Mutating a minibinder against a peptidase S1 domain

The surface covered by the binder was a broad patch of loops, short helices and strands on a peptidase S1 domain-containing protein from Pseudomonadota. It mixed acidic side chains and exposed backbone with aromatic and aliphatic groups. All structures here were computed, and each change in binding reflects a model's prediction for that variant's interface, not a measurement.

Target sequence: MIVTRRRFAAAALLLAAAPRPADAVIVLDSTWRAEGGFRAHLALADQPQFASVIALSSDDGQVWGSASGTWIGNVRGRARILTAAHVFNRGGAADDYVYRAPDGTAMQGTDLVFHPLYNWNNAERTGYDFAIVQLDGPIEDGGAPPVLYGDNREDGQRIVMVGWGSRGIGSVGQKPKYYIEPGKAAATNKIDEIMDAVHPVPKSGDAGNWLGVTLRRESEGAERLDGILGSGDSGGSAWLRTQGGGWAICGVNANGNGDTYGSQSWFARVSGVRDWLTATVPGLRFVT

Starting sequence of the 64-residue binder: MYSIGKFEYNGKKYRIKIKHKLSPYSDLKVSVEVDGKRFVALKDKDEYYLVSPNGEEIIKIYLE

In silico complex, binder last:
């Protein structure tokens, strides 16, 4: 992008006449005041199990957080990134973005696969919102490759959502004034909805394509680090704690219906696409 | 596809060319330099802004 006195600045924008984008990591006002900003949510995202959650840039790595993704392993020396299909155009390519390795290195995408059942005509409520990107080399600083959740008992479980998106507070939502140079942030919540894909994709055999959370106030039972998704968090991941005490990816950050208290966020349900993930990325490990 | 936006900064008038993609769910976040200073161009809801990295300067972009 270039700006001059009578300047043009060119930006690669993905804009169409369409439903609203997902909103920023939106947190409780009370926590935001008590912590002096987003400090506690940044600290949550810095936990070592979340090292694999990475940023995407549509600006050649000059600005991170147009979207997010999660490294899920290397296959023959090339990293695989789990992300959302909707962060790409129909017919999009891996090199539509640059990918931030955990050490900050900008990496190139060499291949892109969408889930074959993702419905490009109704992305807001479509299940199967998954893409896998192959990078031009391995990721070695992301810790152990993540484990994925393969069972169907997500309802009522507490999760951590992690991404590189923008930020807000529940009373006012996402605002430009809460923009801070992109960094990884996280929030917690409780899965309170499992939802089938609906219009225009009649997935009658698919029980629970979406996991959902709601941003509640403390007076309504929210926990201190609770939140919902924000702009650019799309493609990152939701994690639950297994009975063995480890962490597993249960969802891909996908969508939402607002950015204030009472609003919901939805995650593409990883357990519902286990066969596709296994076929697409050899060596994945699931817990049940 | 492009839109042309206008804004003022430090008493000077600028024009900015915004390239649109077809996906409704992709976020704009791109680096822009104005008069030697770095901003991030971003979309918030249906409006466009330049925001300084610390969030303290916010300039609204008006589409033509």
């Amino acid at each position: 992008m270039i700006v001059t006195r009578r300047r043009f600045a060119a930006a690669a924008l993905l804009l169409a006449a369409a439903p609203r984008p997902a909103d920023a990591v939106i947190v409780l006002d009370s926590t935001w005041r008590a912590e002096g900003g987003f400090r506690a949510h940044l600290a949550l995202a810095d936990q070592p199990q979340f090292a694999s959650v990475i940023a995407l840039s549509s600006d050649d790595g000059q600005v991170w957080g147009s979207a997010s993704g999660t490294w899920i392993g290397n296959v023959r020396g090339r990293a695989r990134i789990l992300t959302a299909a909707h962060v790409f155009n129909r017919g999009g390519a891996a090199d539509d973005y640059v990918y931030r390795a955990p050490d900050g290195t900008a990496m190139q995408g060499t291949d892109l696969v969408f889930h074959p059942l993702y419905n490009w005509n109704n992305a807001e409520r479509t299940g199967y919102d998954f893409a896998i990107v192959q990078l031009d080399g391995p990721i070695e600083d992301g810790g152990a490759p993540p484990v994925l959740y393969g069972d169907n008992r997500e309802d009522g479980q507490r999760i951590v959502m992690v991404g590189w998106g923008s930020r807000g507070i529940g009373s006012v939502g996402q605002k430009p004034k809460y923009y801070i140079e992109p960094g990884k942030a996280a929030a917690t919540n409780k899965i309170d909805e499992i939802m089938d894909a609906v219009h225009p994709v009649p997935k009658s055999g698919d029980a629970g394509n979406w996991l959902g959370v709601t941003l509640r106030r403390e007076s309504e039972g929210a926990e201190r680090l609770d939140g919902i998704l924000g702009s650019g968090d799309s493609g990152g991941s939701a994690w639950l704690r297994t009975q063995g005490g480890g962490w597993a990816i249960c969802g891909v950050n996908a969508n939402g219906n607002g950015d204030t208290y009472g609003s919901q966020s939805w995650f593409a349900r990883v357990s519902g696409v286990r066969d596709w993930l296994t076929a697409t990325v050899p060596g994945l490990r699931f817990v049940t | 596809m492009y839109s042309i936006g206008k804004f003022e900064y430090n008493g000077k008038k600028y024009r900015i060319k915004i390239k649109h993609k077809l996906s409704p769910y992709s976020d704009l976040k791109v680096s822009v330099e104005v008069d030697g200073k770095r901003f991030v161009a971003l979309k918030d809801k249906d409006e466009y802004y330049l925001v300084s990295p610390n969030g303290e300067e916010i300039i609204k972009i008006y589409l033509e």

At the outset, the binder's loop around S23 and D27 lay near target H86, N89 and S66, while its third strand ran past target D59 and Q62. Binder V40, L42 and V51 rested against target Y179, and binder Y49 and I58 against target P176. Each design was compared with the parent sequence, the most favored one up to that point. All mutations were in the binder.

The first design, R15M+V30L+S31T, was a poorer predicted binder. R15 had made no lasting contact, but V30 had leaned on target D59, and S31 had touched target Q62 and hydrogen-bonded through its backbone to D59. Larger side chains might have crowded this strand, although the model could not place the variant reliably enough to tell. The starting sequence remained the parent.

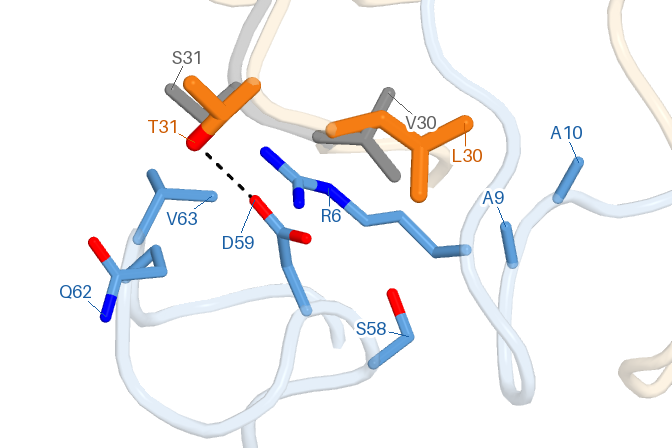
V30L and S31T near target D59, Q62 and V63, with old side chains in gray, new ones in orange and target residues in blue. Each close-up shows one of several predicted models, with close polar atoms joined by dashes; only those that persist from model to model count as bonds in the text.

D27T+D44L was predicted to boost binding. Binder T27 stayed against target S66 and S231, though without the aspartate's hydrogen bond to the G232 backbone. L44 gave up a hydrogen bond to target Q174 and instead lay along Q174, K175 and P176. Burying a carboxylate is costly because it must shed water, so uncharged residues plausibly suited these sites better. The binder settled into a different position, and both mutations entered the parent sequence.

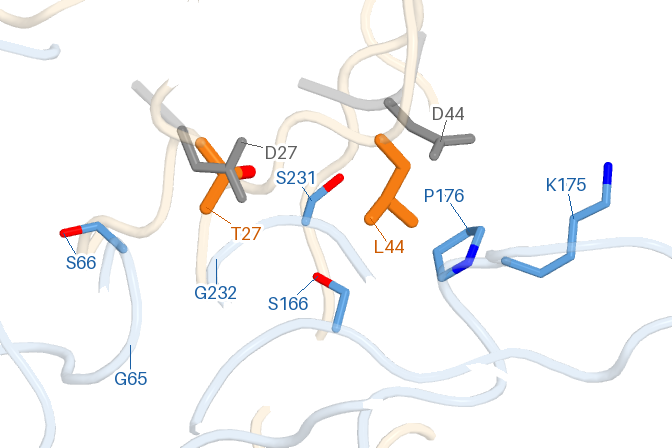
D27T and D44L with target S66, S231, K175 and P176.

With I18L+R38L, predicted affinity was essentially unchanged, and neither mutation was kept. Binder I18 had only grazed the target. R38, which formed a salt bridge with target E181 in the starting complex, had no persistent partner in this parent, and neither leucine found one.

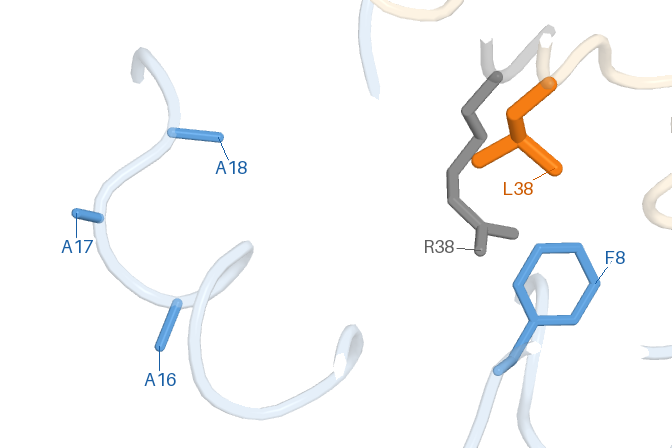
R38L with target F8, A16, A17 and A18.

The calculation was similarly indifferent to E33D+Y49F, and the parent stood. Binder position 33 lost only a faint contact. F49 met target P176 just as the tyrosine had, suggesting that the ring mattered more than its hydroxyl.

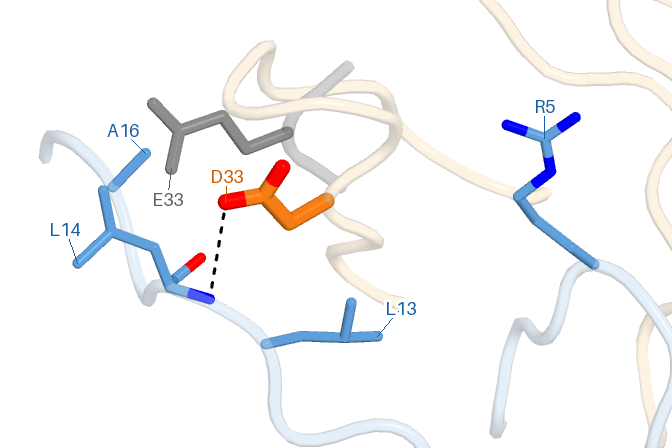
E33D with target R5, L13, L14 and A16.

H20F+I58E was computed to be unfavorable and was dropped. Neither residue at binder position 20 engaged the target. I58 had rested on target P176 and K177, whereas E58 reached only P176. A charge beside the nonpolar proline ring may have been a poor fit, though an effect of H20F on the fold could not be excluded.

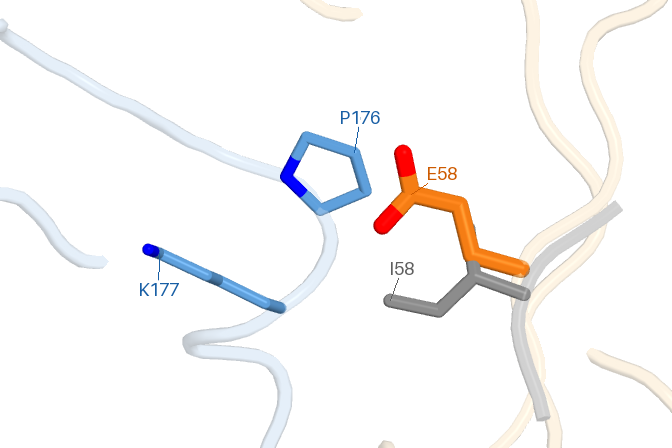
I58E beside target P176 and K177.

Predicted affinity was also lower for Y25N+E33W+K45H, which was discarded. Binder N25 still touched target H86, but with a smaller side chain, and W33 merely brushed target Q62. H45 replaced the lysine's salt bridge to target D259 with a hydrogen bond. Losing either the aromatic surface or the charge pair could have been responsible.

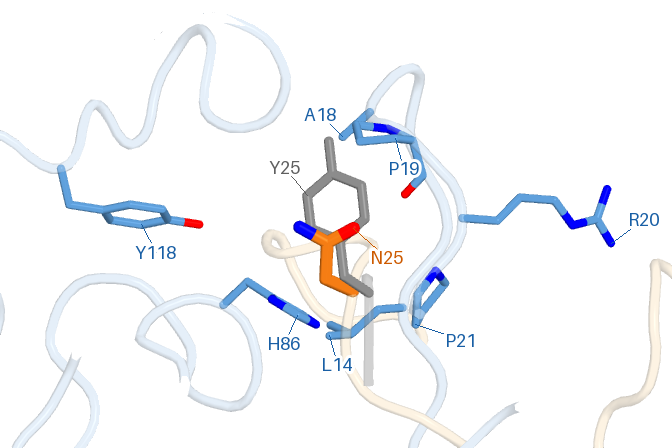
Y25N with target H86, Y118 and neighboring residues.

T27R+E33Y+V34Y was disfavored by the calculation, leaving the parent in place. Neither new tyrosine made steady contact. Binder R27 retained target S231 but lost S66, so a long, charged side chain may have fitted this site less well than compact threonine.

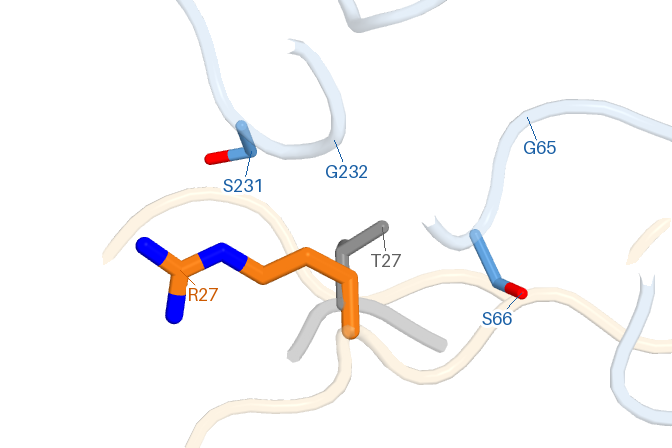
T27R with target G65, S66, S231 and G232.

R15D+K17I+K19W made little difference to predicted binding and was not retained. Binder positions 15 and 17 lost only glancing contacts. As the binder moved, position 19 left target M1, and the tryptophan lay against target D60 with its backbone hydrogen-bonded to that of S58. These new contacts brought no net gain.

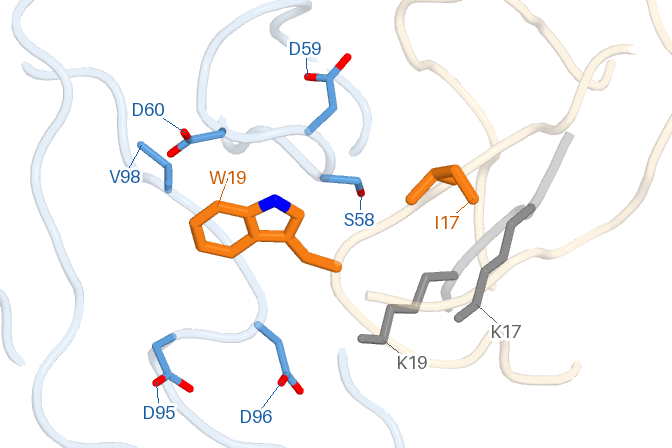
K19W and K17I near target S58, D59 and D60, with the old binder superimposed on the new pose.

S31A+G55S+I58V gave a better predicted binder and became the parent sequence. Binder A31 preserved the contacts with target D59 and Q62, so the serine hydroxyl appeared dispensable. G55 had scarcely reached target Y179, but S55 hydrogen-bonded to the backbone of P176, K177 and Y179, making it the likeliest contributor. V58 kept P176 and lost K177, as E58 had, which suggested that losing K177 did not alone explain the glutamate variant's result.

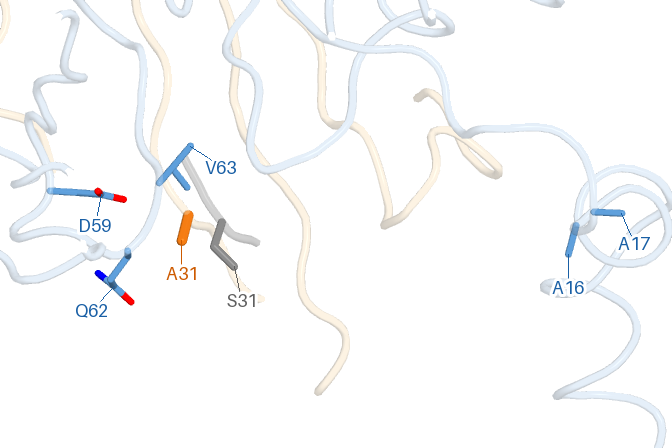
S31A beside target D59, Q62 and V63.

S26T+N54G was computed to be roughly neutral and was set aside. Both original residues had made only marginal contacts. Binder T26 now leaned on target V87, and G54 formed a backbone hydrogen bond with target I180. However, neighboring S55 lost its bonds to target P176 and K177, so gains and losses may have canceled.

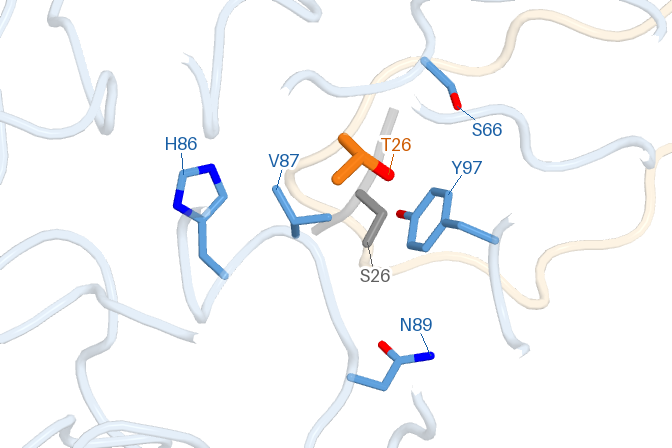
S26T with target H86, V87, N89 and Y97.

For L22N+S23T, predicted affinity was much higher. Both binder loop residues had previously only skimmed the target. N22 now hydrogen-bonded to target N89, and T23 nestled against target S58, D96 and Y97. In the repositioned complex, binder K21 paired its backbone with target S58, and binder P24 met target V87. An amide and a small branched side chain apparently seated the whole loop on this largely polar surface, though their separate effects were unknown. Both were carried forward.

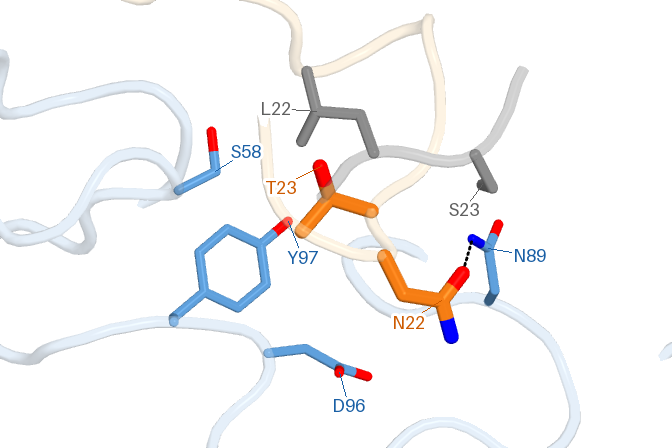
S23T and L22N with target S58, N89, D96 and Y97, with the old binder superimposed on the new pose.

E33K+I61V left predicted affinity about where it was, and the parent was kept. Neither binder position engaged the target before or after mutation, which probably explained why even a charge reversal was tolerated.

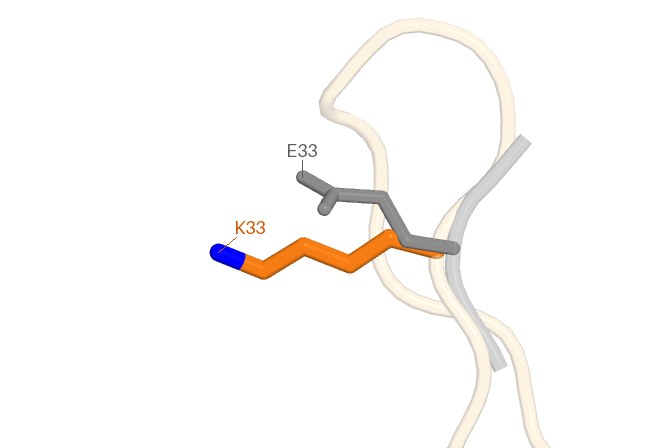
E33K, with no target residue close enough to be drawn.

A41L+S52V was predicted to diminish binding and was rejected. Binder position 41 had no stable contact in either form, and position 52 lost only a slight touch with target Y179. Elsewhere, binder K21 lost its backbone bond to target S58 and its salt bridge to D60, while gaining a hydrogen bond to Y97. The bulkier residues may have acted indirectly, by changing how the binder sat.

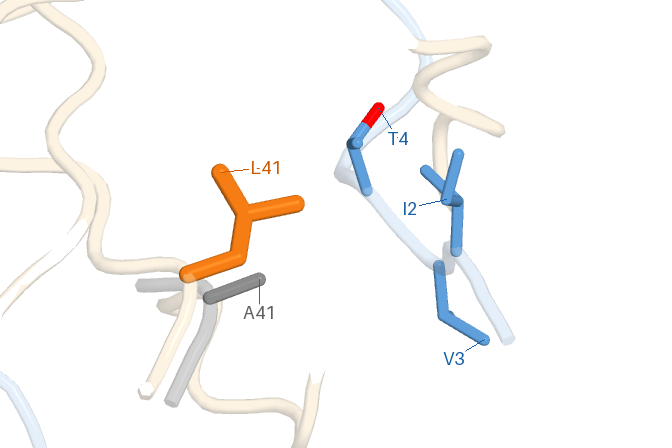
A41L with target I2, V3 and T4.

K6R+I16L was a poorer predicted binder than the parent, which again stood. Binder position 6 stayed clear of the target, and L16 gained just a fleeting contact with target V3. The contacts did not explain the decline.

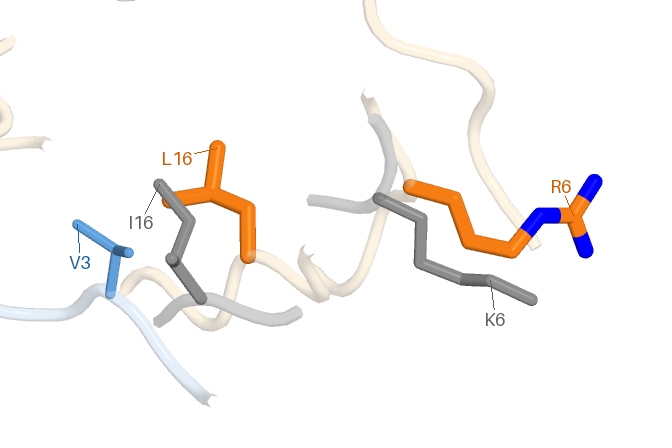
I16L and K6R, with target V3.

I16L+T27D+L44D was strongly disfavored by the calculation and was not adopted. In this parent, binder T27 lay against target S66 and V87 and hydrogen-bonded to Y97, whereas D27 hardly reached S66. D44 regained its hydrogen bond to target Q174 and kept P176, but lost K175. Binder K21 also came away from target S58. This supported a preference for uncharged residues at 27 and 44, although I16L, which made no contact here, might have shared the blame.

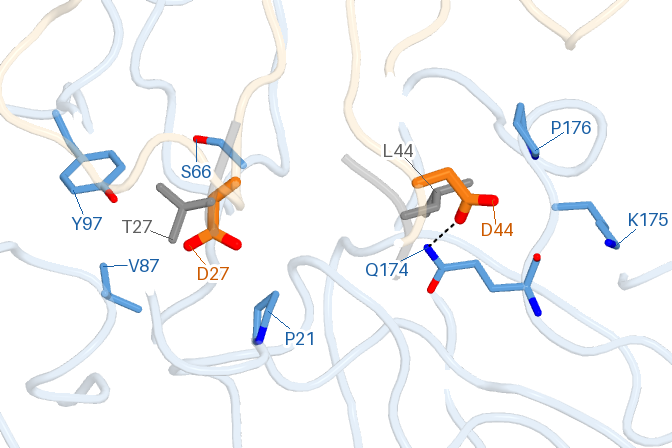
L44D and T27D with target S66, V87, Y97, Q174, K175 and P176.

K6R+I61V had no clear effect on predicted binding, and the parent was unchanged. Both binder positions remained away from the target. Since K6R was tolerated here, I16L became the likelier cause of the decline with K6R+I16L, perhaps through altered packing within the binder.

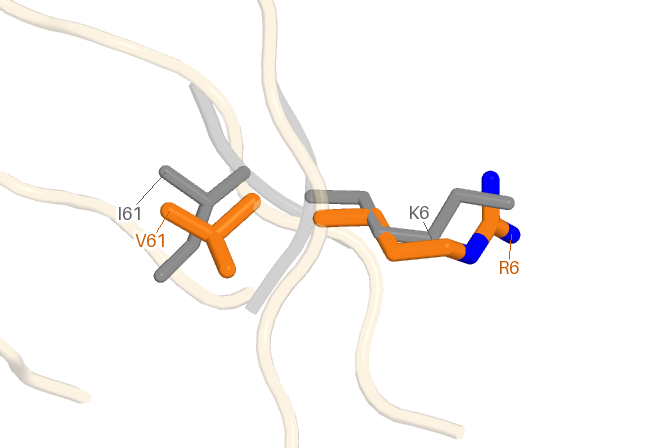
K6R and I61V, with no target residue close enough to be drawn.

The best design overall carried L22N+S23T+D27T+S31A+D44L+G55S+I58V. It was a far better predicted binder than the starting sequence, and its interface was modeled with confidence.

Final sequence: MYSIGKFEYNGKKYRIKIKHKNTPYSTLKVAVEVDGKRFVALKLKDEYYLVSPNSEEVIKIYLE

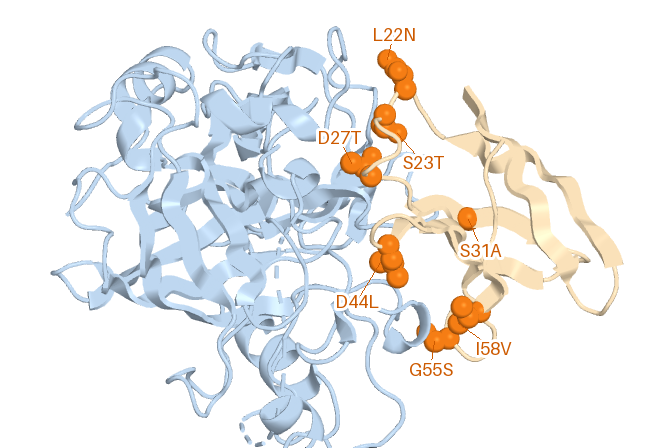
The whole final complex, with the target in pale blue, the binder in pale orange and side chains that differ from the start as orange spheres.

Taken together, the predictions favored a closely seated binder loop over target S58, V87, N89 and Y97. That loop used lysine at 21 to pair with target D60, asparagine at 22 to bond to N89, proline at 24 against V87, and compact threonines at 23 and 27. Beside it, binder K29 hydrogen-bonded to the target G65 backbone, and small residues at 30 and 31 lay along target D59 and Q62.

Over target Q174 to Y179, the predictions favored nonpolar side chains at binder positions 40, 42, 44, 51 and 58, an aromatic ring at 49, and serine at 55 to bond to exposed backbone. Binder K45 and R38 supplied salt bridges to target D259 and E181, though R38 was replaceable in an earlier parent. Disfavored designs included those with a charge at 27, acids at 44 or 58, larger residues at 30 and 31 or at 41 and 52, leucine at 16, or the loss of Y25 and K45. Because mutations always came in groups, these were cautions about combinations rather than firm rules for single positions.